Scientist: The target is the molybdopterin-dependent catalytic subunit of the DMSO/TMAO reductase YedYZ from Actinomycetes. The site spans strands and loops, with several arginines and a nonpolar patch.

Target: MPYTAESGTGQRHGTHGDGVPGIVKPLPPELFVAHDTNAETRWEAMGGVGYHVPAERFFVRNHTSTPIIDAATWRLRLHGSGLRAPRDFGYAELLSLPAVTRDVMIECAGNGRSLFASQQGQEVTGTPWRLGAAGVARWRGVPLSTVLRLAGVTPDAVDVMPRGLDPHYFEGGVDFGRVRRPIPVAKALDDVILAYEMNGRPLPPDHGYPVRLVVPSWIGLASIKWVGDIEVSASPLSSPWTTEFYRMFGAAYPPRGGEPLSTQNIRSAFELAWGARLAAGHPHVLRGRSWSGGGRITGVRVSLDGGATWRPAQLHGSHLAPAWARWHVTWCPRATGPYELMARATDETGAVQPDRTPHNRFGYLFDAVVRHPVTVVNA

Starting minibinder: NIIEIFKIILAMLEALMEIVDEILEEMRENGDDDDSDEEREEVEEIYDFLEEMYMEAELMLMEVELEEE

In silico complex, binder last:
């Protein structure tokens, strides 16, 4: 079922003074921060949503704008030197194939970018995401491996490159074309999903209707929305999204940049407003979430005193990567004034959030412990 | 006494959450069809409910402990 954005009152979705051109769904300002073509979820809006973020609160990252696509005419074209022959799939055909359902994190590689400046005093370029360019949903679709095998993928195939149906991306007068990003065929055959449902419903337009990729544990770029074709190649592929964008640049990296970004990093966030006010002399439950592309979160430690002392948070739920872990701590602050709350996650590979993230020009993969400001006040 | 009652409630809730979490792990290992997805979602909602009760009980215990001071 296609998502309908039109209102019978003549209003357009996302236009109530705080709209983002090119995003279809409503963007209440208490739930979202607008960033050009993007919408970031506020972390105070994550409280009480449960494990899966509803589509109405899920962040939107668009390089350009959300295309409106008729599923009845939509086709997925597989082609390239890594196939025996080109093959097209229609929407109804995909829905008839055996499906899987997985809980998967979608997170922008630039999540946390603003913290390079605000916390580390470093200038970076790009959308100034705080921590709200992340969310977990339950995705249902066809394993990409099923589609690749039906299309006749050959043993010589090395890369697949999905490409979206959103408009061409222009930057600095250069036409980079439609968003596309190669994925190694081994990953594509492993756990990648061509998803057509989000949280039990057809995808909303902004989240990839009629079909998107969901690439577990990888940066959100790889989870191409509105996928229109997939090139399957016997030779390595590249695109501007592996050569020009989504690489680490700066003094710590080679002149052509580090390796193209793939795996999500490790992060934690409190389910609190930035600068939240908390009553002195009253007990509070402080909630948060932690996640890692490297594996399941195995521990979270919290400081309520700016890093001077640390204690374990109580983890709730057992969820496999790339999903997130929810946790809480209790706190009864006595003294009024400003505080910095800090959470440090450890994953099953032993990776731990550092005190500082090395600079990179475009502010990717911020993983340092966040200093979350709150103010304790008299009740 | 009320403090001991809340401590017992917390221990019971923790034990229930562990049991439900084990059920969820078993369901993930065994289920690939549409019916198992729906059942898993229902059990996940039970876990979330228990988690909320646990945190409410923690707050109540802390309030009682502060008043006993």
């Amino acid at each position: 079922m296609p998502y309908t954005a039109e209102s019978g009152t003549g209003q357009r979705h996302g236009t109530h003074g705080d709209g983002v051109p090119g995003i279809v769904k409503p963007l209440p300002p208490e739930l979202f921060v607008a960033h050009d073509t993007n919408a970031e979820t506020r972390w105070e809006a994550m409280g009480g949503v449960g494990y899966h973020v509803p589509a109405e609160r899920f962040f939107v990252r668009n390089h350009t704008s959300t295309p409106i696509i008729d599923a009845a005419t939509w086709r997925l074209r597989l082609h390239g030197s890594g196939l025996r022959a080109p093959r097209d799939f229609g929407y109804a055909e995909l829905l008839s194939l055996p499906a899987v359902t997985r809980d998967v994190m979608i997170e922008c590689a630039g999540n946390g970018r603003s913290l390079f400046a605000s916390q580390q005093g470093q200038e970076v370029t790009g959308t100034p995401w705080r921590l709200g360019a992340a969310g977990v949903a339950r995705w249902r679709g066809v394993p990409l491996s099923t589609v690749l095998r039906l299309a006749g993928v050959t043993p010589d195939a090395v890369d697949v490159m999905p490409r979206g149906l959103d408009p061409h991306y222009f930057e600095g007068g250069v036409d980079f074309g439609r968003v596309r990003r190669p994925i190694p065929v081994a990953k594509a055959l492993d756990d990648v999903i061509l998803a057509y449902e989000m949280n039990g419903r057809p995808l909303p337009p902004d989240h990839g209707y009629p079909v998107r990729l969901v690439v577990p544990s990888w940066i959100g770029l790889a989870s191409i929305k509105w996928v229109g074709d997939i090139e399957v190649s016997a030779s390595p592929l590249s695109s501007p999204w592996t050569t020009e964008f989504y690489r680490m640049f700066g003094a710590a990296y080679p002149p052509r940049g580090g390796e193209p970004l793939s795996t999500q990093n490790i992060r934690s966030a409190f389910e609190l407003a930035w600068g939240a006010r908390l009553a002195a002399g009253h007990p509070h439950v402080l909630r948060g979430r932690s996640w890692s592309g490297g594996g399941r979160i195995t521990g979270v430690r919290v400081s309520l005193d700016g890093g001077a002392t640390w204690r374990p948070a109580q983890l709730h739920g057992s969820h496999l990567a790339p999903a997130w872990a929810r946790w809480h701590v209790t706190w009864c602050p006595r003294a009024t004034g400003p505080y910095e709350l800090m959470a440090r996650a450890t994953d099953e590979t032993g990776a731990v959030q550092p005190d500082r993230t090395p600079h990179n020009r475009f502010g990717y993969l911020f993983d340092a412990v966040v200093r979350h400001p709150v103010t304790v006040v008299n009740a | 006494n009320i403090i001991e009652i809340f401590k017992i409630i917390l221990a019971m809730l923790e034990a229930l959450m562990e049991i439900v979490d084990e059920i969820l792990e078993e369901m993930r290992e065994n289920g690939d069809d549409d019916d198992s997805d729906e059942e898993r979602e229902e059990v996940e909602e039970i876990y979330d409910f228990l988690e909320e009760m646990y945190m409410e009980a923690e707050l109540m215990l802390m309030e009682v402990e502060l008043e006993e001071e």

How do they meet?

Colleague: Mostly through the binder's second helix. Its acidic side chains pair with target Arg138, Arg140, Arg287 and Arg326, while its far end covers Pro283 and Val285. The binder has 69 residues, so higher numbers always mean the target. All structures and changes in binding here are computed by a model, not measured.

Scientist: What do the binder mutations E25D and D48F do?

Colleague: The variant underperforms the start in silico. Position 48 trades its salt bridge to Arg326 for packing against target Tyr51, Leu320 and Arg326, which may be a poor exchange. Binder Asp25, in the first helix, only grazes the target.

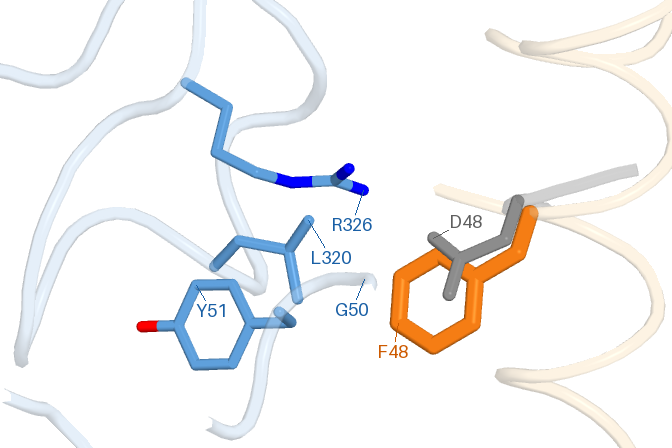
D48F is shown with target Tyr51, Leu320 and Arg326, with the old side chain gray, the new one orange and the target blue. Here and below, any dashes link polar atoms that lie close in one sampled model; the description keeps to bonds found in a majority of the models.

Scientist: And E25K, L59M and E63D?

Colleague: Together they are predicted to be harmful. Binder Leu59 rests against Pro283, His284 and Val285, whereas methionine reaches only Val285, suggesting a looser fit. Asp63 still meets Pro283, and Lys25 finds no stable partner.

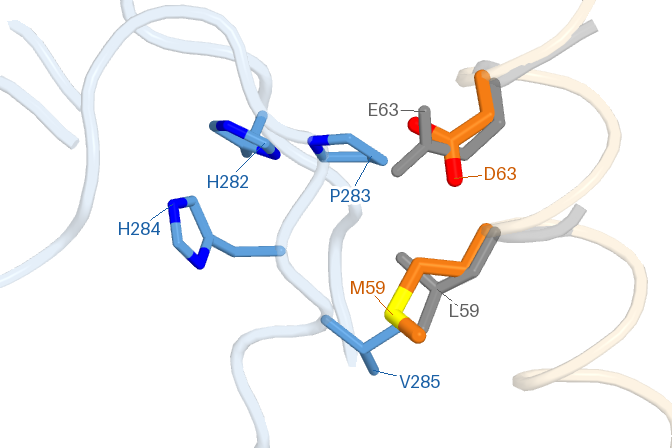
L59M and E63D are shown beside target Pro283, His284 and Val285.

Scientist: What about E51H, M55H and E63W?

Colleague: That variant is far less likely to bind, by the model, and cannot be placed reliably. Originally, binder Glu51 hydrogen-bonds to His316 and pairs with Arg326, Met55 lies across Val285, Arg287 and His328, and Glu63 touches Pro283. Losing a central charge and a flexible nonpolar side chain while adding a bulky ring may be too disruptive.

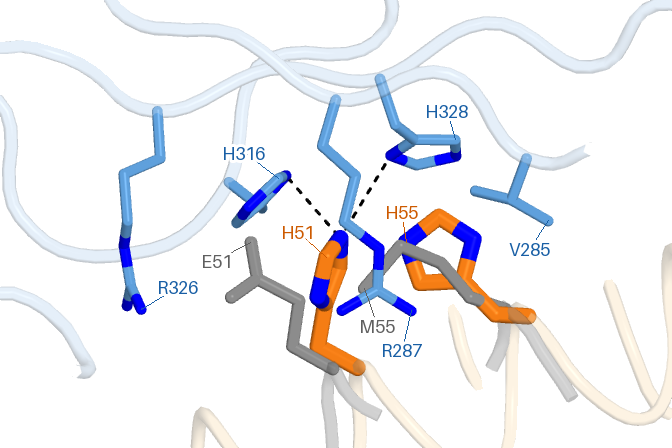
M55H and E51H are shown with target Val285, Arg287, His316, Arg326 and His328.

Scientist: What comes of E25D, E41M and L59M?

Colleague: The combination is predicted to be harmful. Binder Met41 still lies against Arg138 but cannot form glutamate's salt bridge. Met59 loses touch with His284, Asp25 has no lasting contact, and Tyr54 loses its hydrogen bond to Gln314. Any of these losses could contribute.

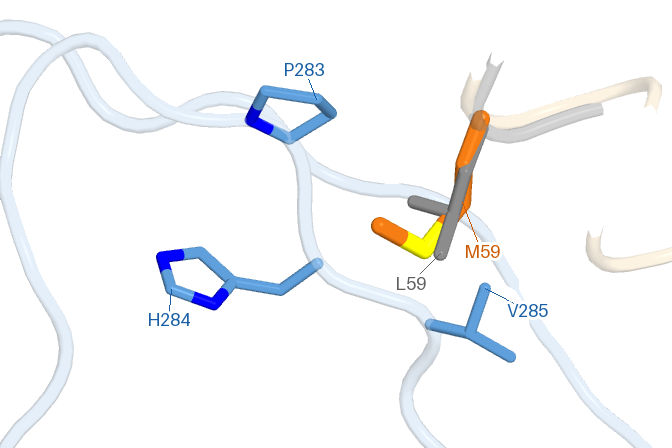
L59M is drawn next to target Pro283, His284 and Val285.

Scientist: How do E52V, L59I and L66Q fare?

Colleague: They underperform badly in silico, leaving the binding geometry uncertain. Valine cannot reproduce binder Glu52's salt bridge to Arg287, and glutamine puts a polar group where Leu66 covers Pro283 and Cys332. Neither can be separated here from the change at 59.

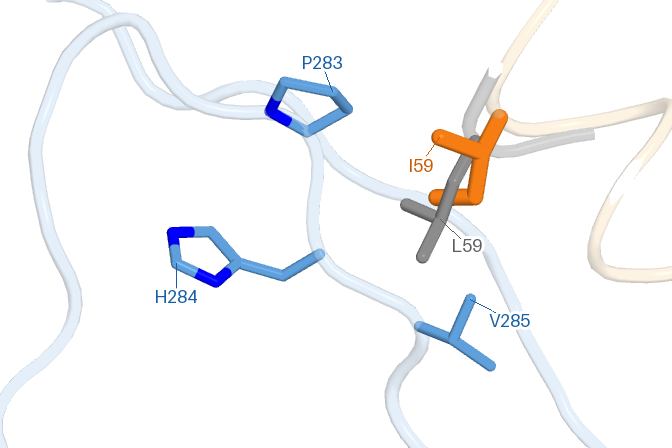
L59I is shown with target Pro283, His284 and Val285.

Scientist: Suppose L59I comes with D32S.

Colleague: That pair is predicted to be harmless but no better, so the start remains the current lead. Binder Ile59 keeps leucine's partners, and Ser32, in the connecting loop, just brushes Ala99. This suggests the previous loss owes more to E52V or L66Q.

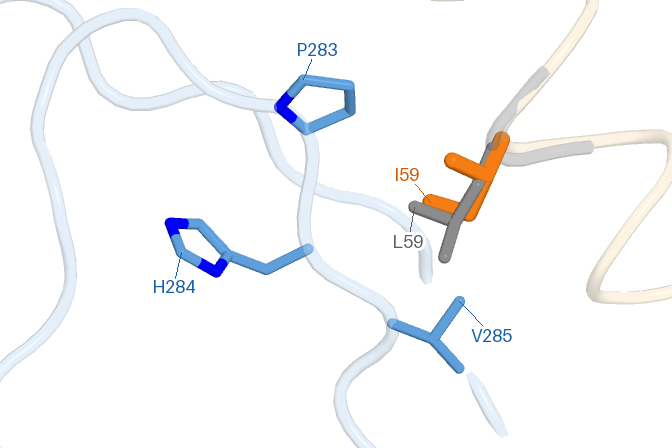
L59I appears beside target Pro283, His284 and Val285.

Scientist: What happens with Y47S, D48T and E51M?

Colleague: Binding becomes less likely, by the model. Serine loses binder Tyr47's packing and its hydrogen bond to the Gly317 backbone. The salt bridges from Asp48 and Glu51 to Arg326 disappear, and Met51 touches His316 without hydrogen-bonding. This region seems to favor a large ring and negative charge.

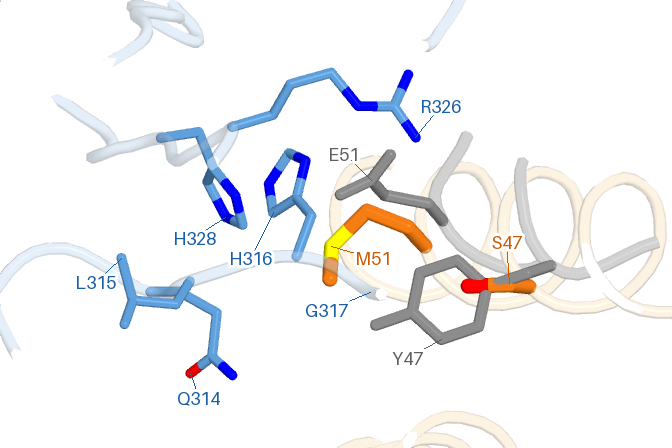
E51M and Y47S are shown with target His316, Gly317 and Arg326.

Scientist: And R28M with E52I?

Colleague: This variant underperforms in silico. In the binder's first helix, Arg28 only skims His319, while methionine settles against Leu320. Ile52, however, gives up the salt bridge to Arg287 and finds nothing in its place. The new packing probably fails to repay that loss.

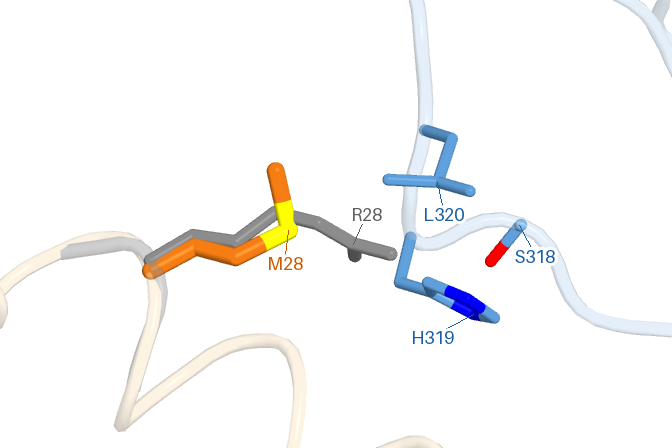
R28M is shown near target Ser318, His319 and Leu320.

Scientist: What do M17K and L59I do together?

Colleague: They outperform the start by a wide margin in silico, and this variant becomes the current lead. The contacts don't explain why. Binder Met17 rests on His316, while lysine has no stable partner, and Ile59 covers the same residues as leucine. Glu51 even loses its salt bridge to Arg326, and Tyr54 its hydrogen bond to Gln314. Since L59I changes little alongside D32S, M17K may matter more, but it is not tested alone.

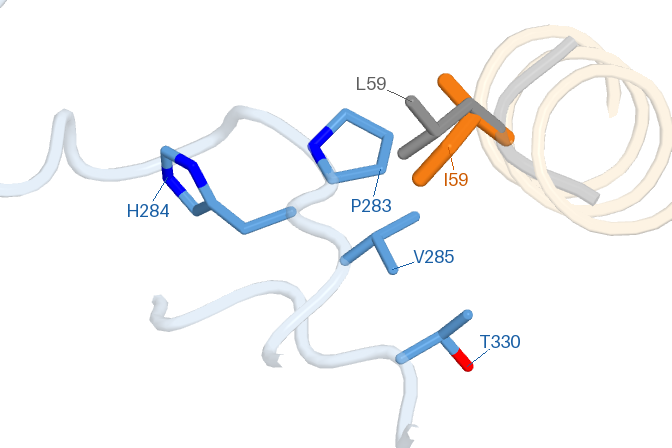
L59I is shown with target Pro283, His284, Val285 and Thr330.

Scientist: On that background, what about D32S and D34Y?

Colleague: They are predicted to be harmless, with no real gain, and are not kept. Binder Tyr34 leans on Arg140 where aspartate forms a salt bridge. Aromatic rings can sit well against arginine, so the exchange may be about even. Position 32 makes no consistent contact either way.

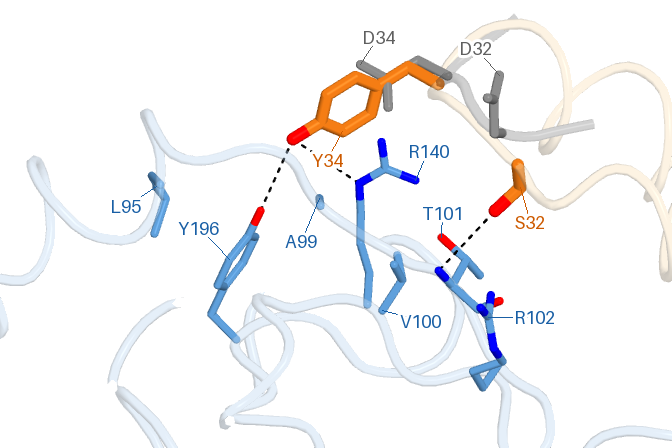
D34Y and D32S are shown with target Ala99, Val100, Thr101, Arg102 and Arg140.

Scientist: How about E25Q, D37L and R40M?

Colleague: The set is predicted to be helpful, and all three join the current lead. Binder Arg40 sits near the equally positive Arg138, so a neutral methionine plausibly relieves repulsion. Leu37 stays against Thr101, though it loses aspartate's hydrogen bond there and the salt bridge to Arg140. Gln25 hydrogen-bonds to Ser318, as Glu25 does in the preceding lead. Elsewhere, Asp32 gains a salt bridge to Arg102, and Tyr54 and Glu58 gain hydrogen bonds to Gln314. No single mutation can take the credit.

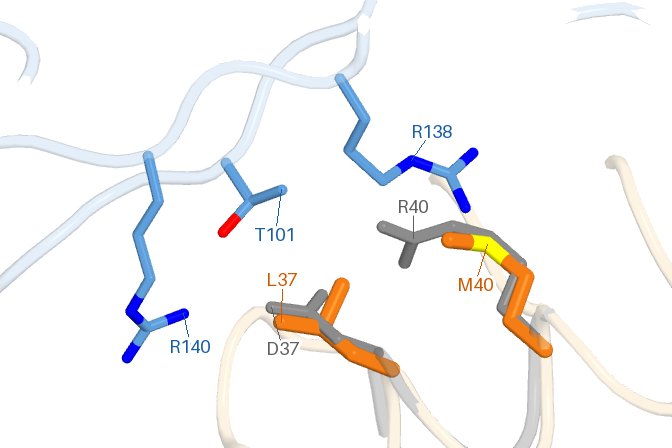
D37L and R40M are shown beside target Thr101, Arg138 and Arg140.

Scientist: What follows from E14Q, M55F and L66I?

Colleague: The variant is less likely to bind than the current lead, by the model. Binder Phe55 has the same neighbors as methionine, though a rigid ring may fit them less well. Ile66 keeps Cys332 but loses Pro283, and Glu41's salt bridge to Arg138 goes too. Position 14 stays out of the interface.

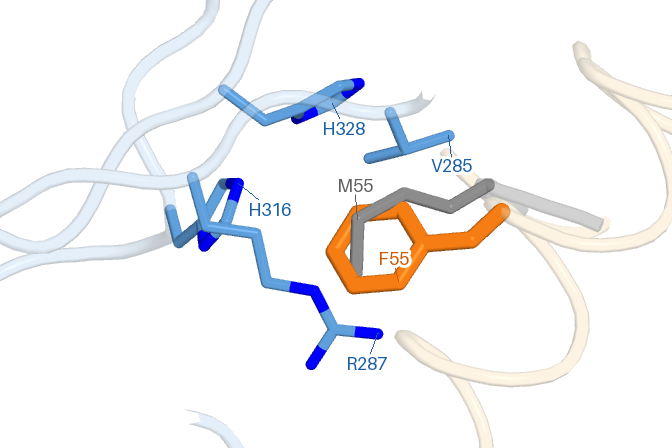
M55F is shown with target Val285, Arg287, His316 and His328.

Scientist: And E18D with D33S?

Colleague: Performance is about level in silico, so the current lead stands. Neither binder position engages the target consistently, before or after, which probably explains the lack of effect.

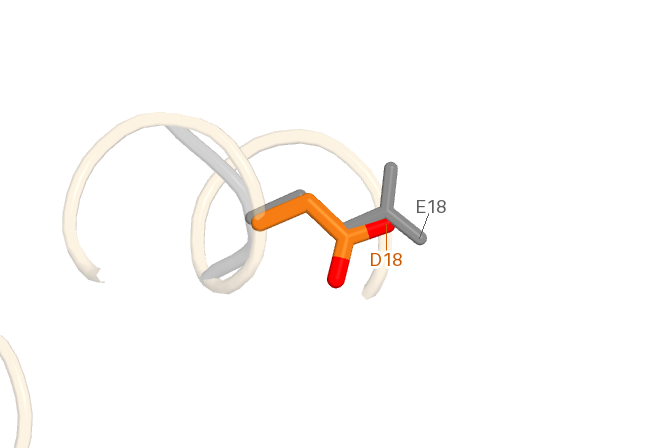
E18D is shown with no target residue near enough to draw.

Scientist: What if M55F and L66I come with I19A?

Colleague: That underperforms in silico. Binder position 19 has no regular target partner with either side chain. Phe55 keeps its neighbors and Ile66 again leaves Pro283, while the salt bridges from Asp32 and Glu41 are lost, along with Tyr47's contact with His316. Two losses sharing M55F and L66I cast suspicion on that pair without separating them.

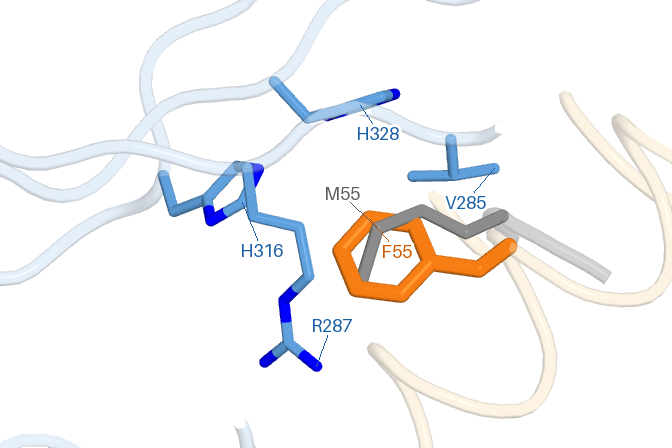
M55F appears among target Val285, Arg287, His316 and His328.

Scientist: What do E44T, M62K and E69D do?

Colleague: They are predicted to be very harmful. Binder Thr44 escapes the nearby negative charge of Asp103 but forfeits a salt bridge to Arg138. Lys62 brings a charge to Pro283 and loses methionine's contact with Thr330, while Leu66 slips off Pro283. Asp69 retains the salt bridge to Arg334, so the other two mutations seem likelier causes.

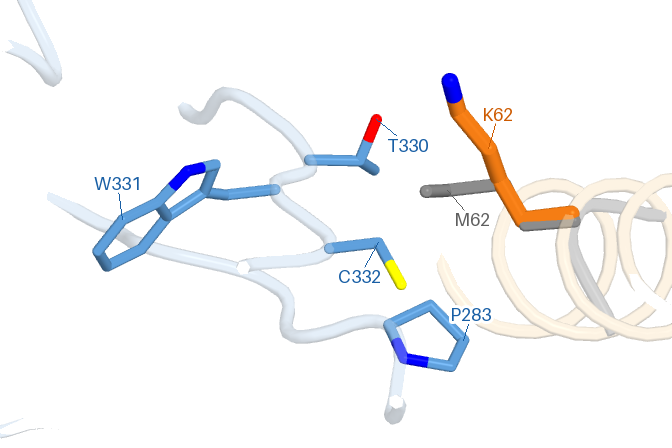
M62K is shown with target Pro283, Thr330, Trp331 and Cys332.

Scientist: Which design is best overall?

Colleague: The one carrying M17K, E25Q, D37L, R40M and L59I. It far outperforms the start in silico, with a confidently modelled interface.

Final minibinder: NIIEIFKIILAMLEALKEIVDEILQEMRENGDDDDSLEEMEEVEEIYDFLEEMYMEAEIMLMEVELEEE

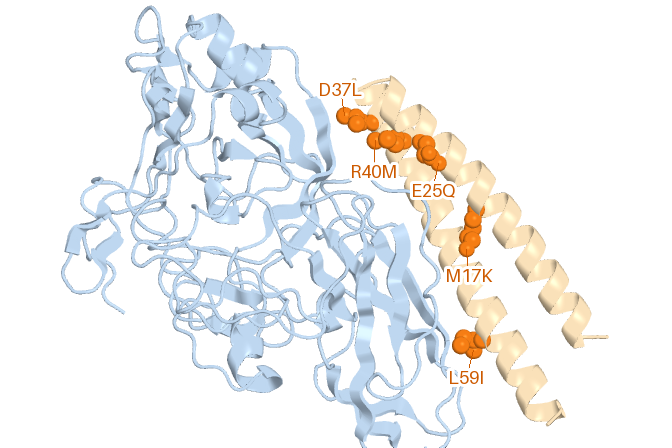
The final complex is shown with the target pale blue, the binder pale orange and the side chains that differ from the start as orange spheres.

Scientist: So what does this target want from a binder?

Colleague: The predictions favor acidic side chains facing its arginines: binder Glu41 and Glu44 at Arg138, Asp48 at Arg326 and Glu52 at Arg287. In the middle, they favor side chains that both pack and hydrogen-bond, with Tyr47 at His316 and Gly317, Tyr54 and Glu58 at Gln314 and His328, and Asp21 and Gln25 at Ser318. Glu51 stays against His316. The patch around Pro283 and Val285 appears to suit nonpolar Met55, Ile59 or Leu59, Met62 and Leu66. The best design also has lysine at 17 and a neutral residue at 40, beside Arg138.

Because the mutations come in groups, advice on single positions is an inference. With that caution, the predictions argue against removing the acids at 41, 44, 48, 51 and 52, shrinking Tyr47, placing a ring at 55 or methionine at 59, and putting polar or charged groups at 62 and 66.